Side-chain edits at the interface of a nanobody and an AbiEi antitoxin domain protein

The target is a bacterial protein annotated as a transcriptional regulator with an AbiEi antitoxin N-terminal domain: MKRFDILDLLVKQGNGYLCTSQALKHGVSKPTMAHYVRKRNMERVAHGVYLAEDAWPDTLYQLHLSNSRVIFSHETALMLHGLTEREPHTAYVTVCAGYNASHLRKQGVQVYQDNPNTYQVGIVNVKTFFGNTVLAYDMERTICDIIRSKKTMDIQVFRYAMREYMMNTHKNLLQLAKYARLFHIEPMVRLYTEVLL

The starting binder is a nanobody (VHH) of 123 residues: QVQLQESGGGLVQPGGSLRLSCAASGFLLRKYSMSWVRQAPGEGREWVSDISPIDGSTFYADSVKGRFTIARDNVKNTLYLLMDSLKSDDTAVYYCARPWSQFFSHTVDAQHWGQGTQVTVSS

Backbone model:
């Protein structure tokens, strides 16, 4: 069962997850995938995404695997960077303007849209709590995002995030200033970095 | 494909009891945080109860604590809400939900929803 050996390896490397696209890249046909999924009793968690029967689900990773164009932002990015004590009540993502996000909104995802000129700025790989890699904005971009969206954010979540960022030993104030210029929010960023210190 | 289907709602007198059921398909119910959420006419959604996937810990809104019991049957892949000592204020559409939150639910937001079942408590 050489084809099953390849799929077993992909599942192990994926922390229990198996994607049809990854299997195809390794020369495994769709009929072989279907047979494997049945034989291993895998759960189909999204289109082309399967989870091993004994593996624990990671809902942010599942969203990432099935939506290559979303970037975790705002409250979700805060959690991924350790800048909040609260698990967000839903997933928070940003997409490029013009992307059809109706399927995400039907699932209760909070969707922000960003200009094509800035959408890709500050994207990094981040580990979820379960150790899976997803795409999120870096801390500095996230700080700019929550300042821009302050009116819709829980004020206690916002204040905690700003305080924790300023105490974070990996903060990059030069990068924060660069993003602040890009988003035209220099006075607001200065207000929070000078007043809350 | 994830589906949640509620049943067991109906008309009941104050002080009465009902058992709501939620049949889950397309996923293993025991692996996910599961919730009951209700919506009274003209009002927003209100969180009622959660059950944790790992240890089966249960949580209740103050308004239902001591009267409602959330339970699951992993063999039938079915979630239950056992409602006792019903009051007129419990009149609502009750939804079975799978939240986005994996650890700290207590939310009216969810990735997947059932269609709801009506519970009416009137004399």
């Amino acid at each position: 069962m050489k084809r099953f050996d390849i799929l077993d390896l992909l599942v192990k490397q994926g922390n229990g997850y198996l994607c049809t696209s990854q299997a195809l890249k390794h020369g495994v046909s769709k009929p072989t995938m279907a047979h494997y999924v049945r034989k291993r009793n895998m759960e189909r968690v999204a289109h082309g995404v399967y989870l091993a029967e004994d593996a624990w689900p990671d809902t942010l990773y599942q969203l990432h695997l099935s939506n290559s164009r979303v970037i975790f932002s705002h409250e979700t990015a805060l959690m991924l960077h350790g800048l909040t004590e609260r698990e967000p009540h839903t997933a928070y993502v940003t997409v490029c303007a013009g992307y059809n996000a109706s399927h995400l909104r039907k699932q209760g995802v909070q969707v922000y849209q960003d200009n094509p000129n800035t959408y890709q700025v500050g994207i990094v790989n981040v580990k979820t709590f379960f150790g899976n890699t997803v795409l999120a904005y870096d801390m500095e971009r996230t700080i700019c995002d929550i300042i821009r969206s302050k009116k819709t954010m829980d004020i206690q979540v916002f204040r905690y995030a700003m305080r924790e960022y300023m105490m974070n030993t990996h903060k990059n104030l030069l990068q924060l200033a660069k993003y602040a210029r890009l988003f035209h929010i220099e006075p607001m960023v200065r207000l929070y970095t000078e007043v809350l210190l | 494909q994830v589906q949640l289907q509620e049943s067991g709602g109906g008309l009941v007198q104050p002080g009465g009891s009902l058992r709501l059921s939620c049949a889950a398909s397309g996923f293993l119910l025991r692996k996910y945080s599961m919730s009951w959420v209700r919506q009274a006419p003209g009002e927003g959604r209100e969180w009622v109860s959660d059950i944790s996937p790992i240890d089966g810990s249960t949580f209740y809104a103050d308004s239902v604590k001591g009267r409602f019991t959330i339970a699951r049957d992993n063999v039938k892949n079915t979630l239950y809400l056992l409602m006792d000592s019903l009051k007129s204020d419990d009149t609502a559409v009750y939804y079975c939900a799978r939240p986005w939150s994996q650890f700290f639910s207590h939310t009216v937001d969810a990735q997947h929803w059932g269609q709801g079942t009506q519970v009416t408590v009137s004399s």

The site on the target consists largely of loops, including those bearing Trp56 and Pro57, Arg86 to Ala91, and Phe129 and Phe130, together with Glu43 on a strand and Thr59 and Leu63 in a helix. The binder's CDR1 loop lies by target Glu43 and Pro57, CDR2 rests on Trp56, and CDR3 covers the remainder. Residues are numbered sequentially along each chain, without an antibody numbering scheme. All structures and outcomes come from comparing computed interfaces, and none is measured.

Trial 1 makes the edit Phe27→Asn in CDR1, where the phenylalanine only grazes target Glu43. The variant ranks far lower than the starting design, which remains the baseline. Asn27 is just as marginal a contact, but binder Tyr32 loses its hydrogen bond to target Glu43, and binder Trp100 its backbone bond to target Thr59. The ring may therefore support the shape of the binding loops.

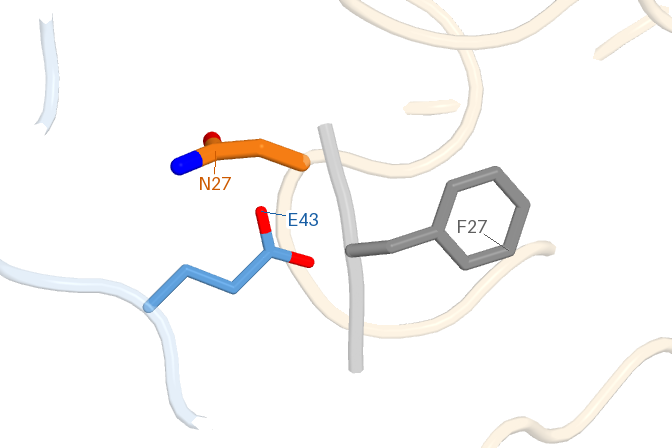
Phe27→Asn beside target Glu43, with the old side chain gray, the new one orange and the target blue, as in all close-ups. Here and below, any dashes link polar atoms that lie close in one sampled model; the description keeps to bonds found in a majority of the models.

Trial 2 tests the neighbouring edit Leu28→Thr, at another residue in faint contact with target Glu43. The ranking is essentially unchanged, and the baseline keeps leucine. Threonine makes the same faint contact, suggesting that little depends on this side chain.

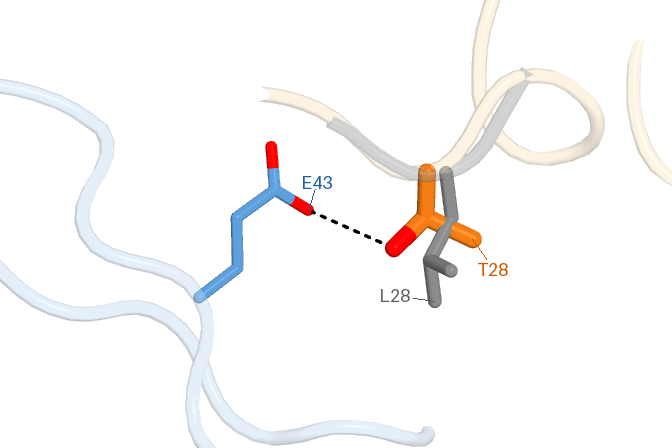
Leu28→Thr with target Glu43.

In trial 3, Tyr32→Phe removes the hydroxyl from a CDR1 residue that hydrogen-bonds to target Glu43 and lies against both Glu43 and Pro57. The predicted effect is strongly negative, and the binder can no longer be placed reliably on the target. Since the ring is retained, the hydroxyl's bond to the carboxylate is probably an important anchor.

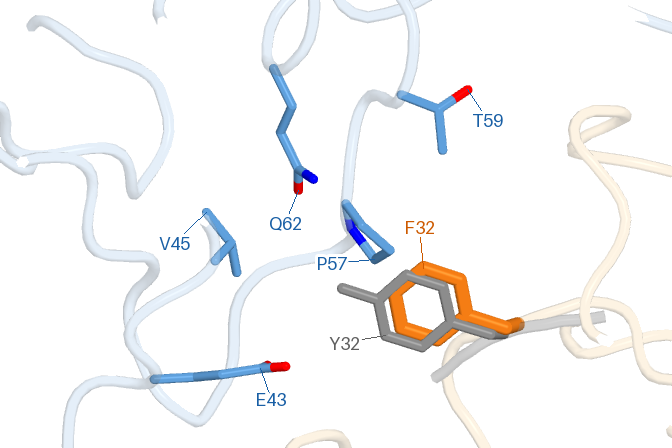
Tyr32→Phe among target Glu43, Val45, Pro57, Thr59 and Gln62.

Trial 4 combines Ile54→Leu in CDR2 with Phe103→Asp and Phe104→Met in CDR3. Ile54 rests on target Trp56, both phenylalanines bond through their backbones to target Glu87, and Phe103 also meets target Phe129 and Phe130. The combination ranks far worse. Leu54 still reaches Trp56, but both backbone bonds disappear, and Asp103 puts a negative charge near Glu87. Binder Gln102 also loses its bonds to the target backbone. Repulsion and lost aromatic packing are plausible causes, although no edit is isolated.

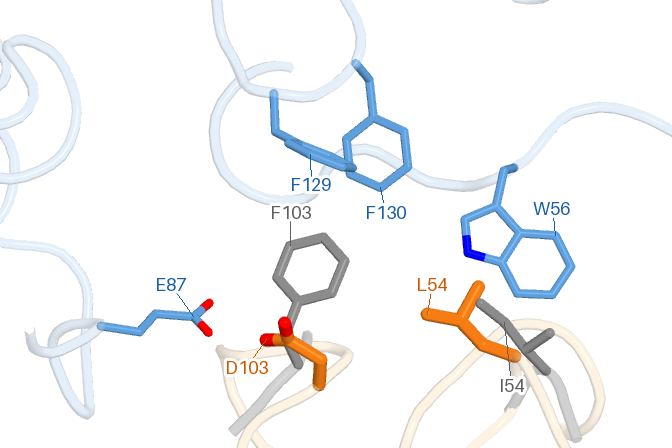
Phe103→Asp and Ile54→Leu with target Trp56, Glu87, Phe129 and Phe130.

Trial 5 reverses a CDR1 charge with Arg30→Asp, where arginine only brushes target Glu53. The edit is expected to reduce affinity. The binder shifts, leaving Asp30 at the edge of target Trp56, and binder Lys31 gives up its salt bridge to target Glu43 and its bonds to the backbone of Ala52 and Glu53. New contacts, including some with target Asp54, do not compensate. An added carboxylate probably suits this acidic surface poorly.

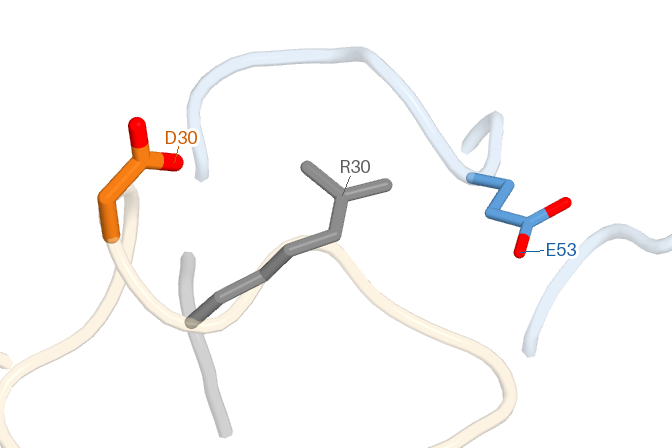
Arg30→Asp near target Glu53.

Trial 6 introduces Asp109→Ser in CDR3, where aspartate leans on target His89 and hydrogen-bonds to it. The variant ranks higher and becomes the baseline. Ser109 makes only light contact with target His89, Thr90 and Gly108, so the contacts do not explain the gain. One possibility is that shedding a negative charge helps a loop that binds around target Glu87.

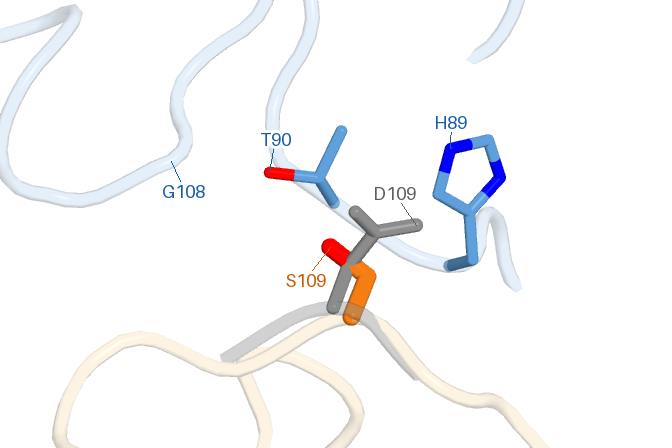
Asp109→Ser with target His89, Thr90 and Gly108.

The edit in trial 7 is Pro53→Leu, at a CDR2 proline that sits against target Trp56. It ranks lower than the baseline. Leucine keeps that contact, but binder Lys31 loses its own packing against Trp56. The larger, more flexible residue may disturb how the two loops share the indole ring.

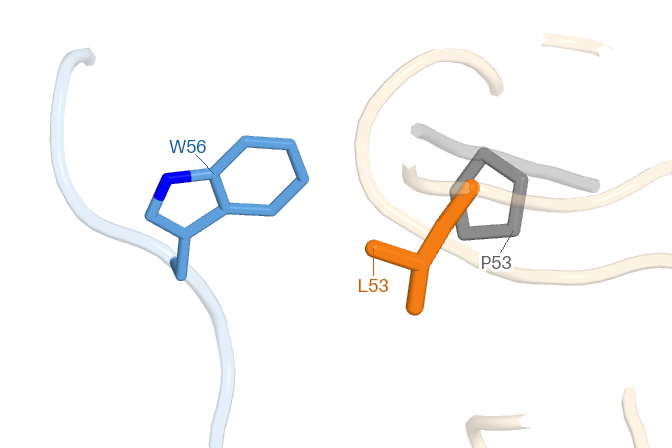
Pro53→Leu beside target Trp56.

Trial 8 alters CDR3 with Gln102→Leu, Phe103→Leu and Thr107→Gly. Gln102 hydrogen-bonds to the backbone of target Pro57 and Thr59 and to the Thr59 side chain. Phe103 lies against target Glu87, Phe129 and Phe130, and Thr107 against target His89. Together the edits have a negative predicted effect. Both leucines keep their backbone bonds to Glu87, but the glutamine's side-chain bonds and the packing at positions 103 and 107 are gone. Leucine cannot supply an amide's hydrogen bonds, which may account for part of the decline.

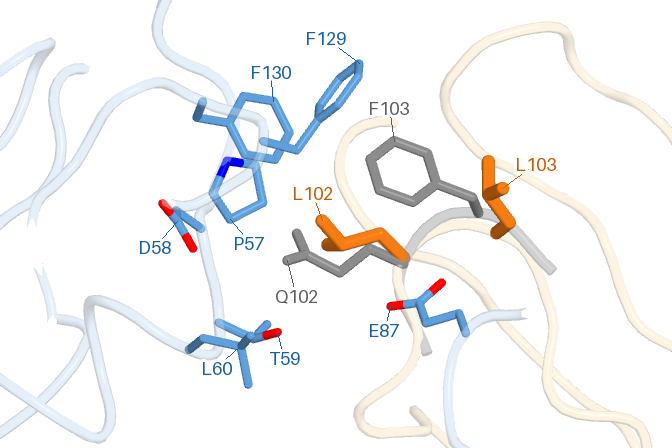
Gln102→Leu and Phe103→Leu with target Pro57, Thr59, Glu87, Phe129 and Phe130.

Trial 9 makes the single edit Thr107→Tyr, enlarging the residue that rests on target His89. This is expected to enhance affinity, and it joins Ser109 in the baseline. Tyr107 covers target Pro88 as well as His89 and bonds to the backbone of Glu87, while binder Ser109 gains a bond to His89. The longer reach seems to outweigh losses nearby, including the bond from binder Ser101 to the Pro88 backbone.

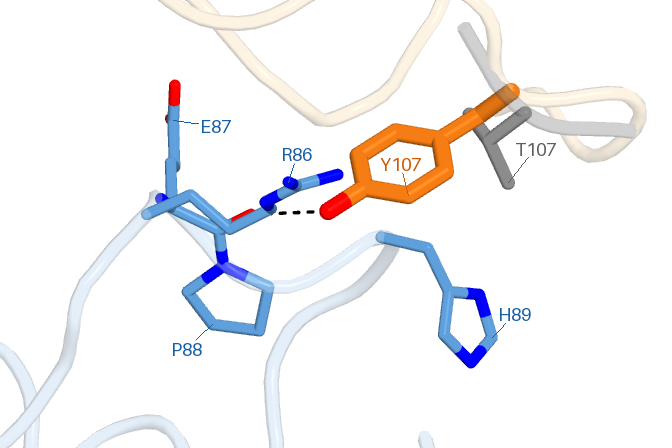
Thr107→Tyr alongside target Arg86, Glu87, Pro88 and His89.

Trial 10 brings together Phe27→Tyr, Tyr32→Phe and Phe103→Gly. In the baseline, Phe27 skims target Glu43, Tyr32 bonds to it, and Phe103 contacts target Glu87, Phe129 and Phe130. The variant ranks far lower, with no dependable binding arrangement. Tyr32→Phe had this effect alone and could be sufficient here, so little can be inferred about the other edits.

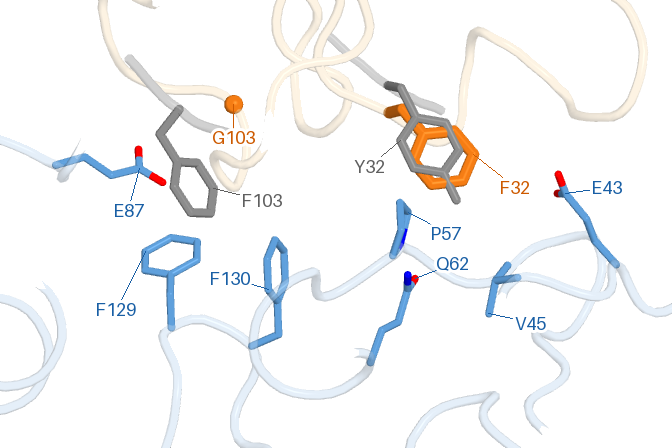
Tyr32→Phe and Phe103→Gly with target Glu43, Pro57, Glu87, Phe129 and Phe130.

Trial 11 repeats Leu28→Thr on the present baseline, where leucine lightly touches target Glu53. The predicted effect is neutral, and the edit is not kept. Thr28 now bonds to target Glu43 through both backbone and side chain, but packing is lost between binder Pro53 and target Trp56, and between binder Trp100 and target Gln107. The gains and losses may cancel.

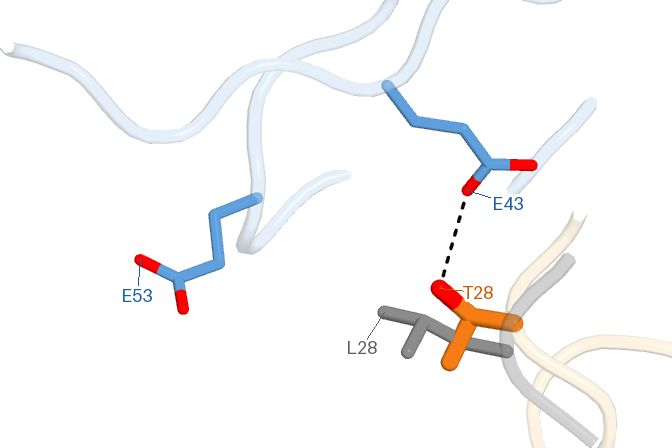
Leu28→Thr with target Glu43 and Glu53.

In trial 12, Phe103→His changes the ring that lies against target Glu87, Phe129 and Phe130. The design ranks worse. Histidine adds a side-chain bond to Glu87 but leaves the two phenylalanines, and binder Gln102 loses its bonds to the backbone of target Pro57 and Thr59. A nonpolar ring appears more useful here than an extra polar contact, perhaps because it also holds its neighbour in place.

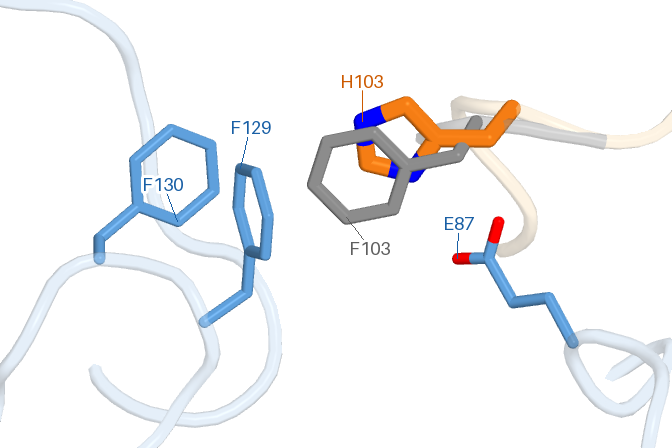
Phe103→His with target Glu87, Phe129 and Phe130.

Trial 13 applies Tyr32→Lys to the residue that bonds to target Glu43 and rests on Pro57. A large reduction in affinity is predicted, and the binder's placement becomes uncertain. Lysine could in principle pair with the glutamate, but a flexible amine apparently cannot replace a hydroxyl held on a rigid ring.

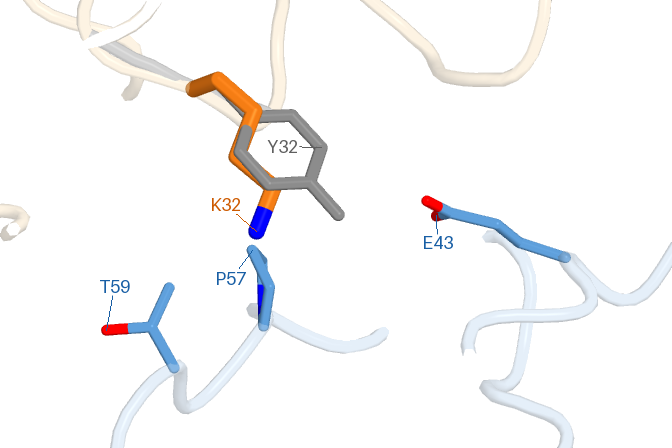
Tyr32→Lys, superimposed on the baseline pose, with target Glu43, Pro57 and Thr59.

Trial 14 combines Ser101→Ala, Phe103→Ser and Tyr107→His. All three original residues contact target Glu87, with Phe103 extending to target Phe129 and Phe130, and Tyr107 to target Pro88 and His89. The predicted effect is negative. Ala101 still meets Glu87 and Ser103 bonds to it, but the aromatic packing at position 103 is lost and His107 retains only His89. Binder Gln102 again loses its bonds to the target backbone. The resemblance to trial 12 points to position 103, without excluding the other edits.

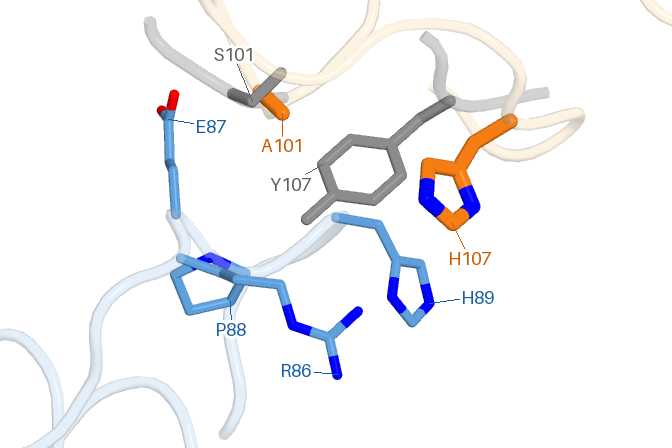
Tyr107→His and Ser101→Ala with target Arg86, Glu87, Pro88 and His89.

Trial 15 joins Ser33→Ala in CDR1 with His106→Arg and Tyr107→Gly in CDR3. Neither Ser33 nor His106 has a consistent target contact, whereas Tyr107 engages target Glu87, Pro88 and His89. The variant ranks better, and all three edits enter the baseline. Ala33 stays clear of the target and Gly107 hardly reaches it, but the backbones of binder Ser105 and Arg106 now bond to His89, and binder Ser101 bonds to the backbone of Pro88 and His89. Glycine may let CDR3 settle so that these bonds replace the tyrosine's contacts, even though Arg106 approaches the like charge of target Arg86. No single edit can be credited, and Gly107 also appeared in the lower-ranked variant of trial 8.

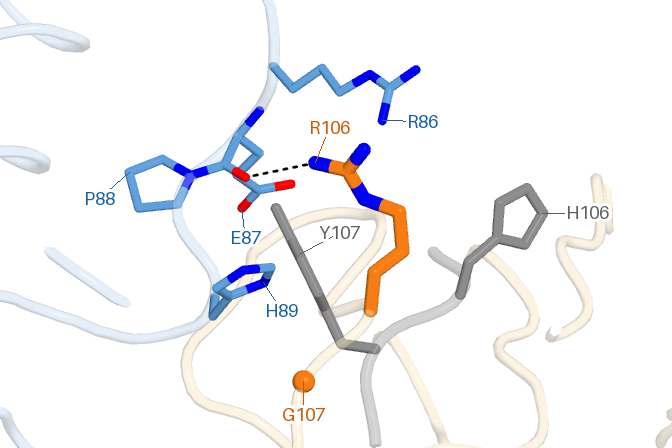
Tyr107→Gly and His106→Arg with target Arg86, Glu87, Pro88 and His89.

Trial 16 tests Tyr32→Asn, Arg106→Lys and Gly107→Asn. Tyr32 engages target Glu43 and Pro57, while Arg106 bonds through its backbone to target His89 and Gly107 just brushes it. The variant ranks far worse and yields no trustworthy pose. Given the earlier edits at position 32, loss of the tyrosine is the likeliest cause, though the CDR3 edits may contribute.

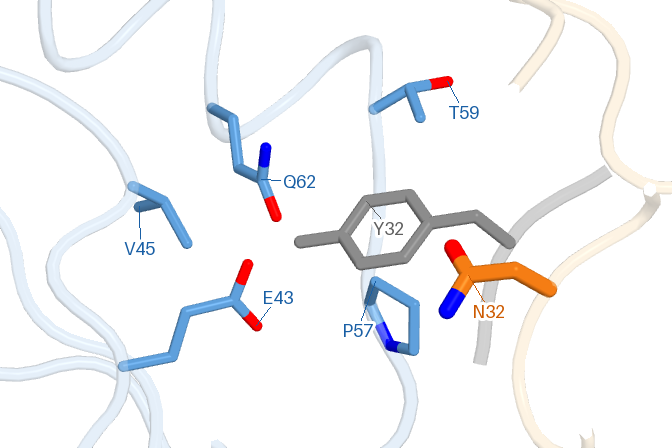
Tyr32→Asn among target Glu43, Val45, Pro57, Thr59 and Gln62.

The best design overall is that of trial 15, which ranks far higher than the start and has a confidently predicted interface. It carries Ser33→Ala, His106→Arg, Thr107→Gly and Asp109→Ser: QVQLQESGGGLVQPGGSLRLSCAASGFLLRKYAMSWVRQAPGEGREWVSDISPIDGSTFYADSVKGRFTIARDNVKNTLYLLMDSLKSDDTAVYYCARPWSQFFSRGVSAQHWGQGTQVTVSS

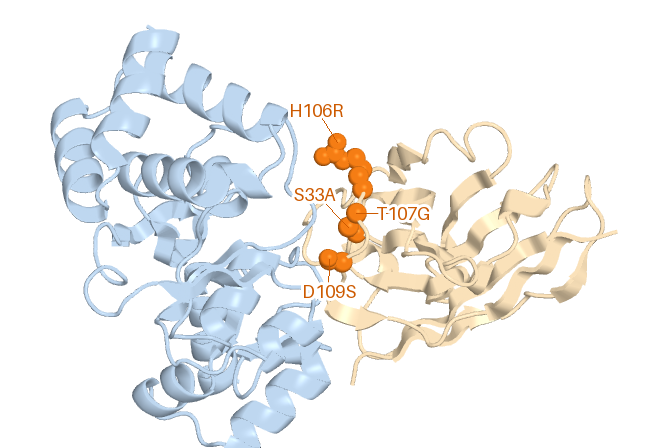
The final complex, with the target pale blue, the binder pale orange and the side chains that differ from the start as orange spheres.

For this target, the predictions most clearly favor tyrosine at binder position 32, with its ring on target Pro57 and its hydroxyl bonded to Glu43. They also favor phenylalanine at 103, facing target Phe129, and, less directly, glutamine at 102 to bond with target Pro57 and Thr59. Binder Lys31 and Trp100 are never edited, but carry much of the modelled interface: the lysine bonds to the backbone of target Ala52, Glu53 and Ala55, and the tryptophan lies among target Leu63, Thr90, Ala91 and Val109. Binder Ile54 supplies a nonpolar contact with target Trp56, while Phe27 and Pro53 seem worth keeping for loop shape.

The room for improvement appears to lie along target Glu87 to His89. There the predictions favor serine over aspartate at binder position 109, and either a tyrosine at 107 or a glycine accompanied by Arg106 and Ala33. They disfavor replacing binder Tyr32, exchanging the Phe103 ring for a polar side chain, and adding acidic residues near target Glu53 or Glu87.